# Sequence changes in a minibinder against a Nudix hydrolase domain-containing protein

The target is a Nudix hydrolase domain-containing protein from the Patescibacteria group.

Target sequence: MKKNYAIYQVAFKIFLRKGNNVLFLKLSNKDTWDWPGGRADKNEGRVPIKKILAREIREELGSDIKYKIGKIAFQYRRKCNAKNLYNLITVYEGEYISGGIKLSNEHNTYQWLNPKKFRFNKRNYPNREEFAAFKEYLK

Starting binder: DLLAEMLELFADSEDDDDVPIEMQNKNSSVTGRLLKKDGNTVTVRYRIVDFKDGNPVSVKDGVDTVFVERRR

Computed backbone of the complex, before any changes:
């Protein structure tokens, strides 16, 4: 009997630091918070991962922002709406350098917060695996 | 109301020293810092800029002390 391998979409996000603060985005019309980034497109199978992340950042934060992408910070999974489809999210460390932010329609607000001095609420992070990975990373 | 959102964030932050918050949406930007926190009552110094059709139309500096009712 053949094994069924799991099917994943992949997404890349940035934990973008400006000093002791990190950039958080709010999804439009939701209490959910997010980090900049998103899914690889189907035609990006041979595109370098950091270039895919850079495209997502340009789409979500605009073209004026300058930053550096570092090493992997943490990972988590999210179940997709389709049956037996999951999204594997890899979050990279990042360093803000300069430039302004122009949000896309997906997010309505951004904020810079010190994540070690802020009490995060589960309602902002409904995915339990995501919230656990985030808190472990901040330790 | 962006200022109201910022006040909720300060109510959720620690009440020690310099905890600046910067927020922006299409209608406003706000920068603030916590001066004092006593339970859900926060005193915040802020600057708010309002926009109309993408243009800045006002700048207000202020200090407010507000009791913040938290959502569950």
């Amino acid at each position: 009997m053949k094994k069924n391998y799991a099917i994943y979409q992949v997404a890349f996000k940035i934990f973008l630091r400006k000093g002791n603060n990190v950039l958080f985005l709010k999804l439009s019309n939701k209490d959910t918070w997010d980090w900049p980034g998103g899914r690889a497109d189907k035609n990006e199978g041979r595109v370098p991962i950091k270039k895919i992340l850079a495209r997502e950042i340009r789409e979500e934060l605009g073209s004026d922002i300058k930053y550096k992408i570092g090493k992997i910070a943490f990972q988590y999974r999210r179940k997709c709406n389709a049956k037996n489809l999951y999204n594997l999210i890899t979050v990279y460390e990042g360093e803000y350098i300069s430039g302004g932010i122009k949000l896309s329609n997906e997010h309505n607000t951004y904020q810079w917060l010190n994540p070690k001095k802020f009490r995060f609420n589960k309602r902002n992070y409904p995915n339990r695996e995501e919230f656990a990975a985030f808190k472990e990373y901040l330790k | 109301d962006l200022l109201a959102e910022m006040l909720e964030l300060f109510a959720d932050s620690e009440d020690d020293d310099d905890v600046p918050i910067e927020m922006q949406n299409k209608n406003s930007s706000v920068t603030g810092r916590l001066l004092k926190k006593d339970g859900n009552t926060v005193t915040v110094r802020y600057r708010i800029v309002d926009f109309k059709d993408g243009n800045p139309v006002s700048v207000k500096d202020g200090v407010d002390t507000v009791f913040v009712e938290r959502r569950r």

Every structure and binding outcome described here is a prediction, with no experimental measurement behind it.

## Step 1: D16P + R71Q

D16P + R71Q leaves predicted affinity essentially unchanged. In the binder's loop after the first helix, Asp16 forms a salt bridge with target Lys117, which proline gives up. Near the binder's C terminus, glutamine removes a positive charge that sits close to target Arg123. Neither new residue holds a steady contact. The lost attraction and relieved repulsion may cancel, or both may matter little. The starting sequence remains the working design.

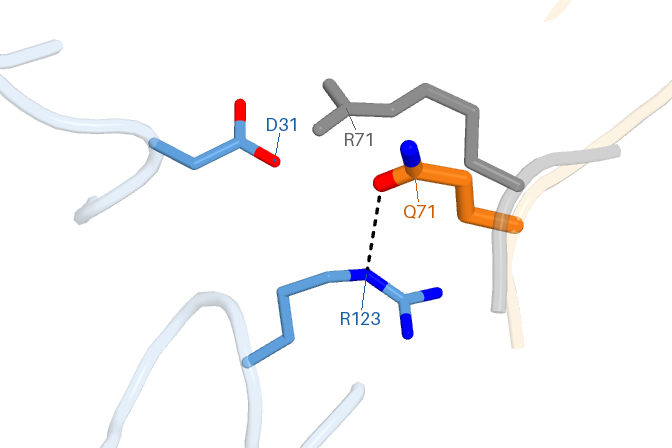
R71Q near target Asp31 and Arg123, with the old side chain in gray, the new one in orange and target residues in blue. Here and below, any dashes link polar atoms that lie close in one sampled model; the discussion ignores those that don't recur across predictions.

## Step 2: L2W + I21W

The calculation disfavors L2W + I21W. Leu2, in the binder's first helix, only grazes target Thr109, while Ile21, in its first strand, brushes target Trp112 and Leu113. With both tryptophans the complex cannot be placed reliably. Such light contacts might suggest room to fill, but an indole may be too bulky at either site. Both mutations are dropped.

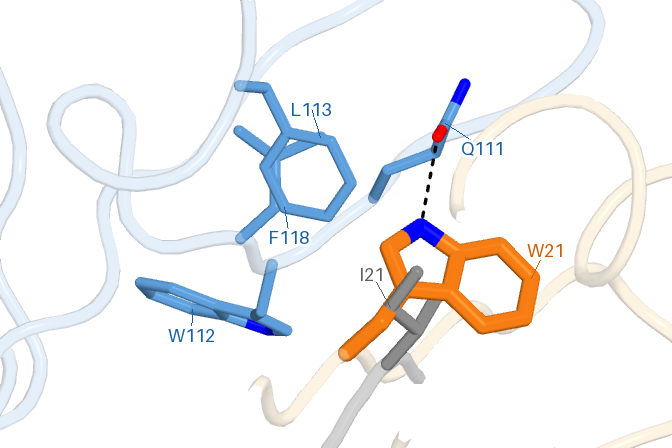
I21W with target Gln111, Trp112, Leu113 and Phe118.

## Step 3: D15E

With D15E, computed binding goes up sharply. The binder's loop residue Asp15 has no lasting contact with the target, whereas Glu15 lies against target Lys117. The charge is the same, so the gain probably comes from reach: an extra methylene lets the side chain meet the lysine and could bring the opposite charges closer. D15E enters the working design.

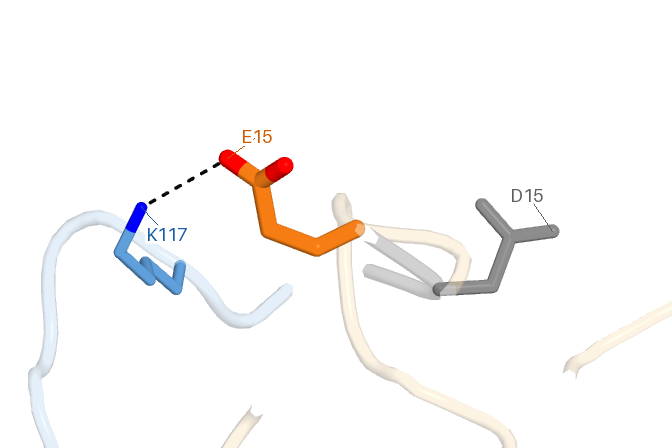
D15E beside target Lys117.

## Step 4: E22D + N25D

E22D + N25D scores far below the working design. Glu22, in the binder's first strand, makes a salt bridge with target Lys18, rests against target Trp112 and shares a backbone hydrogen bond with it. Binder Asn25 just touches target Asn108 and Thr109.

The variant has no dependable binding geometry. Aspartate may be too short to preserve Glu22's side-chain interactions, although the new charge at position 25 could also be responsible. Neither mutation is kept.

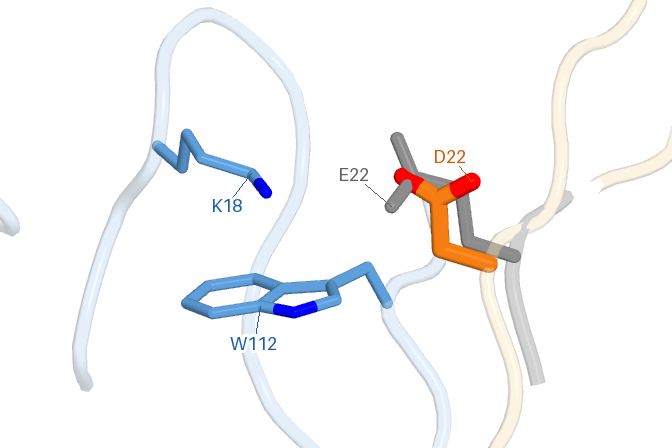
E22D with target Lys18 and Trp112.

## Step 5: E14K + R72Q

E14K + R72Q is expected to enhance affinity. Binder Glu14 makes a backbone hydrogen bond with target Lys117 and leans on Lys117 and Phe118. Lysine preserves all this and extends the packing to target Arg119. At the binder's terminus, Gln72 lightly touches target Arg123, where arginine had no stable partner. Binder Ser13 also gains a hydrogen bond to Arg119 involving the backbone, though binder Lys37 now lies near that positive residue.

Lysine is a surprising fit for so basic a patch. Its long aliphatic stem may help seat the loop, but removing the charge at position 72 could contribute too. Both mutations join the working design.

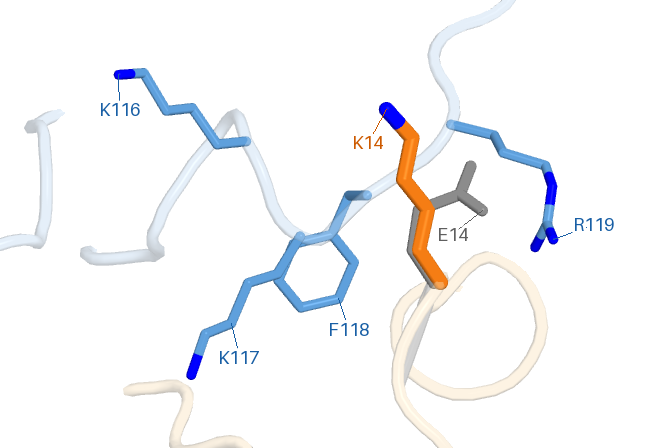
E14K with target Lys116, Lys117, Phe118 and Arg119.

## Step 6: K14A + K26D

Predicted affinity falls steeply with K14A + K26D. Binder Ala14 retains the backbone bond and packing with target Lys117 but no longer reaches Phe118 or Arg119. Binder residue 26, in a loop, skims target Asn108 as either lysine or aspartate.

The surrounding contacts shift as well. Binder Ser13 loses its bond to Arg119, and Glu15 and Val19 leave Lys117. New contacts from binder Leu9 and Asp12 to Phe118, and from Asp17 to Lys117, apparently do not compensate. This suggests that a long side chain at position 14 organizes the loop, though K26D may share the cost. The pair is discarded.

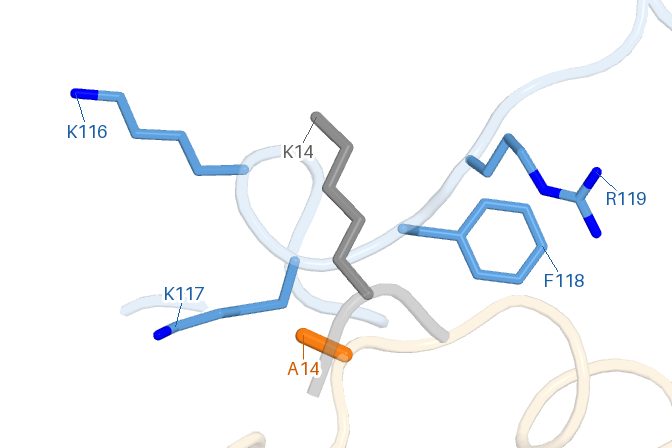
K14A with target Lys116, Lys117, Phe118 and Arg119.

## Step 7: F10Y + I21F

F10Y + I21F is strongly disfavored by the calculation. In the binder's helix, Tyr10 makes fuller contact with target Phe118 than Phe10 does. On the strand, however, Ile21 sits against Phe118 in the working design, and Phe21 lies on target Gln111 and Leu113 instead. Binder Met23 gains contact with target Thr109, while binder Val19 loses Lys117.

As with the earlier tryptophan, a ring at position 21 may fit less well than compact isoleucine, although neither substitution is tested alone. The working design stays as it is.

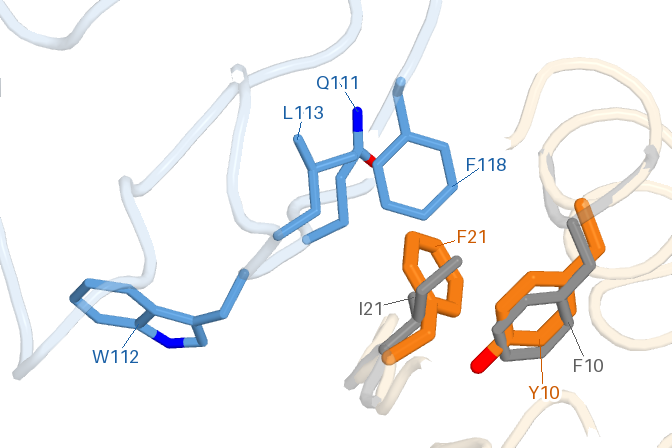
I21F and F10Y with target Gln111, Trp112, Leu113 and Phe118.

## Step 8: E5V + R71M

Computed binding goes down heavily for E5V + R71M. Valine removes the salt bridge from the binder's helical Glu5 to target Lys26, and binder Leu9 loses contact with target Leu113. In the working design, Arg71 now forms a salt bridge with target Asp31 and lies along Arg123 despite their like charges. Methionine keeps only a glancing contact with Arg123.

The bridge to Asp31 is absent from the starting design, which may explain why replacing Arg71 was tolerated in step 1. Valine's poor helix propensity could add to the penalty. Neither mutation is carried forward.

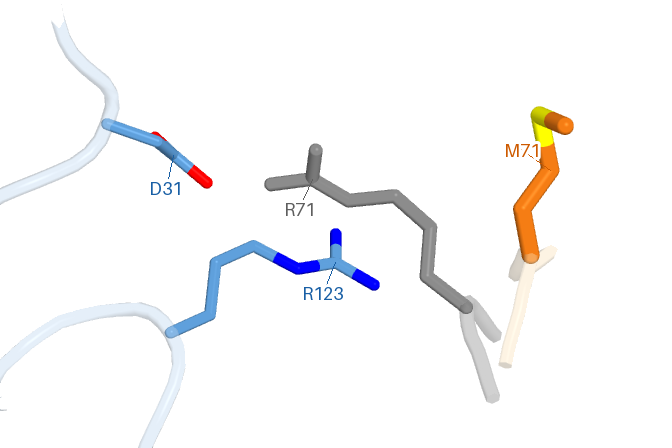
R71M with target Asp31 and Arg123.

## Step 9: I48V

I48V scores about level with the working design. Position 48 lies in the binder's third strand, and neither residue engages the target steadily. Both are β-branched and suit a strand, so losing a methyl group plausibly changes little. Ile48 is retained.

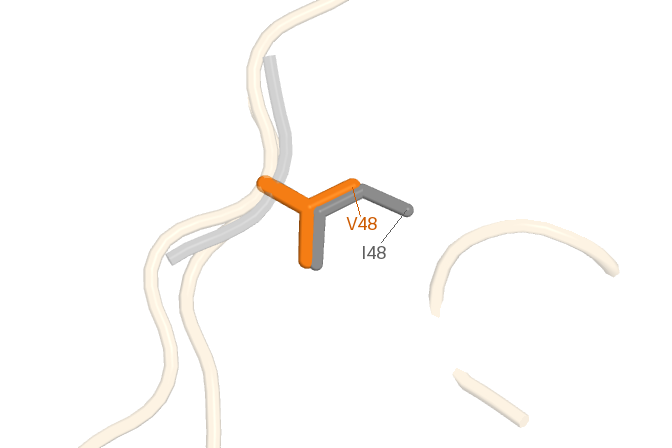
I48V, with no target residue close enough to be drawn.

## Step 10: E5M + R71L

E5M + R71L is expected to reduce affinity. Binder Met5 rests against target Lys26, replacing the salt bridge with nonpolar contact. Binder Leu71 holds on to neither target Asp31 nor Arg123. The penalty is smaller than in step 8, perhaps because methionine suits a helix better than valine. Both variants lose Arg71's bridge, a possible common cause, and this pair is also set aside.

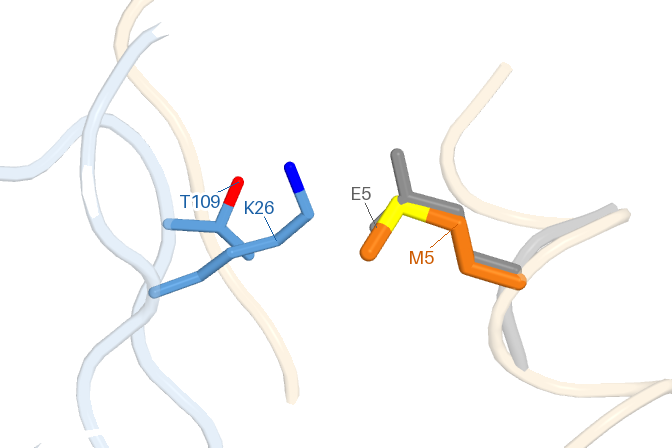
E5M with target Lys26 and Thr109.

## Step 11: E5A

Predicted affinity holds roughly steady with E5A. Alanine at binder position 5 loses the salt bridge to target Lys26 and makes no replacement contact. That bridge therefore appears dispensable, at least with a helix-friendly substitute. This points toward Arg71 in steps 8 and 10, without excluding costs specific to valine or methionine. The working design keeps Glu5.

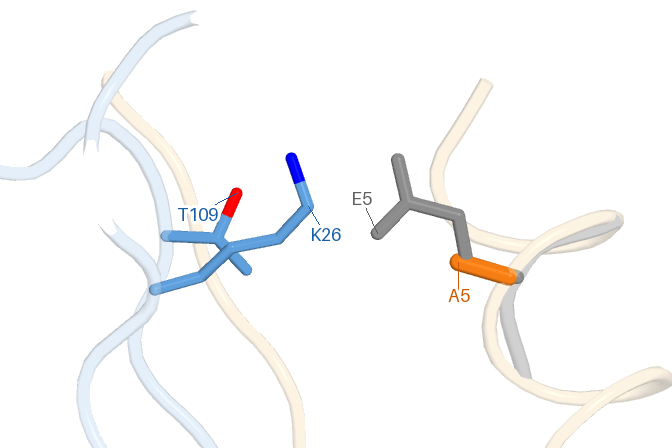
E5A with target Lys26 and Thr109.

## Step 12: K14E + M23V

K14E + M23V scores well below the working design, by a wide margin. It replaces binder Lys14, which spans target Lys117 to Arg119, and the strand residue Met23, which lies against target Gln111. No reliable complex emerges. Earlier designs dock with Glu14, so the reversion alone seems an incomplete explanation, and valine may be too short to reach Gln111. Both mutations are rejected.

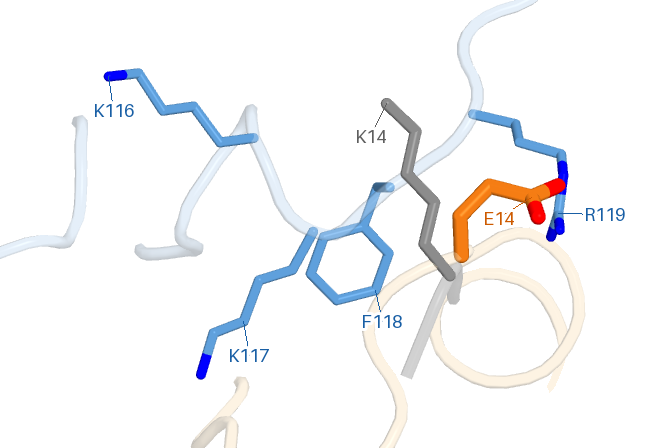
K14E, with the variant laid onto the earlier design's pose, near target Lys116, Lys117, Phe118 and Arg119.

## Step 13: F10I + K14A

For F10I + K14A, predicted affinity falls a long way. Binder Phe10 touches target Phe118 only lightly, while binder Lys14 contacts it and both neighbors. The variant's placement is uncertain, so its contacts cannot be read. Ala14 again accompanies a large loss, consistent with a need for length there, but β-branched isoleucine could also disturb the helix. The working design is unchanged.

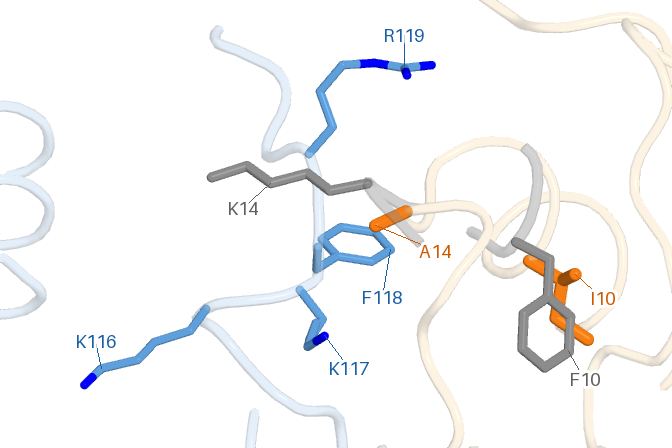
K14A and F10I with target Lys116, Lys117, Phe118 and Arg119.

## Step 14: E22H

E22H alone sends computed binding sharply down. Binder His22 keeps the backbone hydrogen bond and packing with target Trp112 and adds contact with target Tyr110, while binder Leu9 picks up target Phe118. What disappears is the salt bridge to target Lys18.

Because the added packing does not rescue the variant, that charge pair is probably important. Together with step 4, this suggests a need for both glutamate's charge and its length. Glu22 stays.

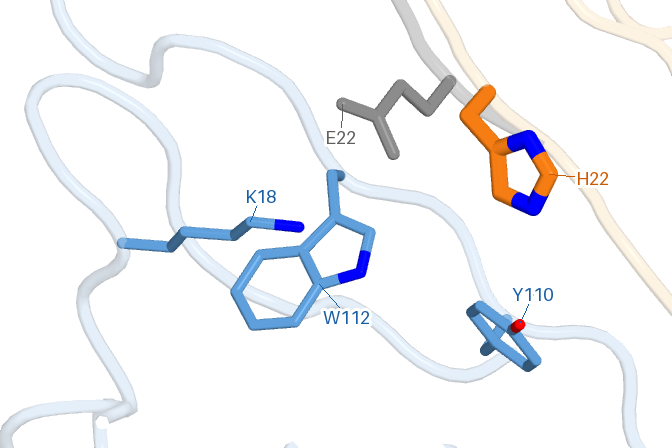
E22H with target Lys18, Tyr110 and Trp112.

## Step 15: M23Y + K26Q

The calculation heavily disfavors M23Y + K26Q. Binder Met23 lies against target Gln111, and binder Lys26 is at the fringe of the interface near target Asn108. With both replaced, no trustworthy pose is found. Flexible methionine may fit where neither a rigid ring nor the earlier valine does, but position 23 never changes alone. Neither mutation is adopted.

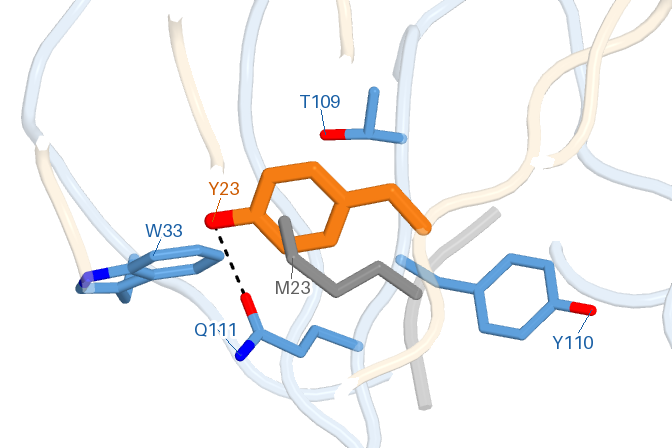
M23Y with target Trp33, Thr109, Tyr110 and Gln111.

## Step 16: D18G + P20D

Predicted affinity rises with D18G + P20D. Both positions lie early in the binder's first strand. Gly18 gives up aspartate's faint contact with target Lys117. Asp20 brushes target Trp112 and Leu113 as proline does, but no longer touches target Asn21. Elsewhere, binder Phe10 settles against target Phe118, and binder Leu9 leaves Leu113.

These contacts do not clearly explain the gain. Adding glycine and removing proline may give the backbone freedom to seat the loop and strand better. Both mutations enter the working design.

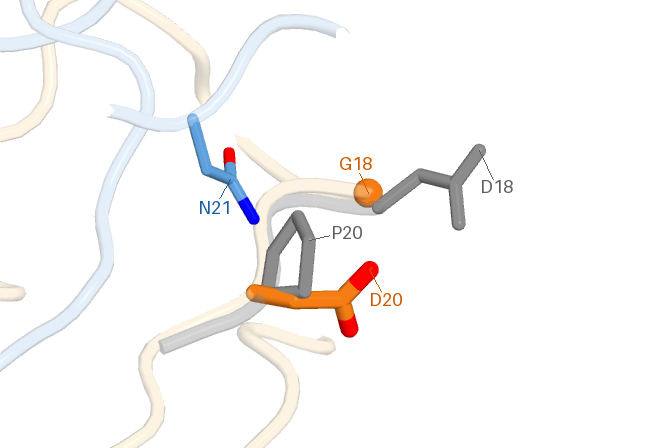
P20D and D18G, with target Asn21.

## The resulting design

The best design overall carries E14K + D15E + D18G + P20D + R72Q. It scores far above the start, and its interface is modelled with confidence.

Final binder: DLLAEMLELFADSKEDDGVDIEMQNKNSSVTGRLLKKDGNTVTVRYRIVDFKDGNPVSVKDGVDTVFVERRQ

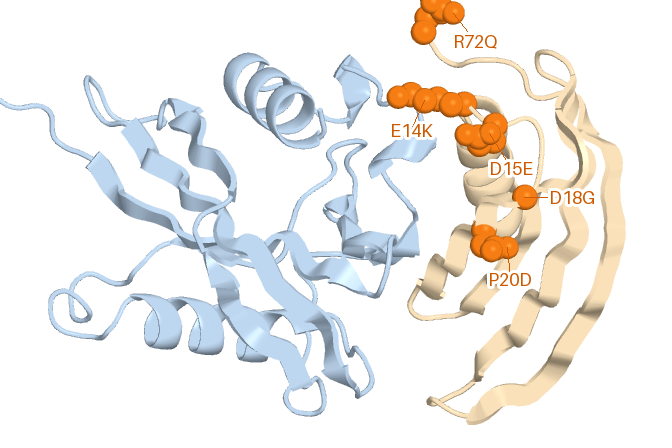
The whole final complex, with the target in pale blue, the binder in pale orange and side chains that differ from the start as orange spheres.

## What the predictions favor for this target

The predictions favor a binder strand paired with target Tyr110 to Trp112 through the backbones of Gln24 and Glu22. Glu22 has the clearest side-chain requirement, an acidic group that reaches target Lys18. Flexible Met23 lies between them, against target Gln111.

The other main site is target Lys117 to Arg119. Here the calculation favors glutamate at binder position 15, which forms a salt bridge with Lys117 in the final model, and a long side chain at 14, with lysine in the best design. Binder Phe10, Val19 and Ile21 supply hydrophobic contact around target Phe118. Arg71 appears worth keeping once it pairs with target Asp31, whereas position 5 tolerates alanine and position 48 tolerates valine. Gly18 with Asp20 is favored as a pair.

The clearest thing to avoid is losing the charge at binder position 22. Shortening 14 or 22, placing aromatics at 21, replacing Met23 and making 71 hydrophobic also accompany lower predicted affinity, although that evidence comes from paired mutations.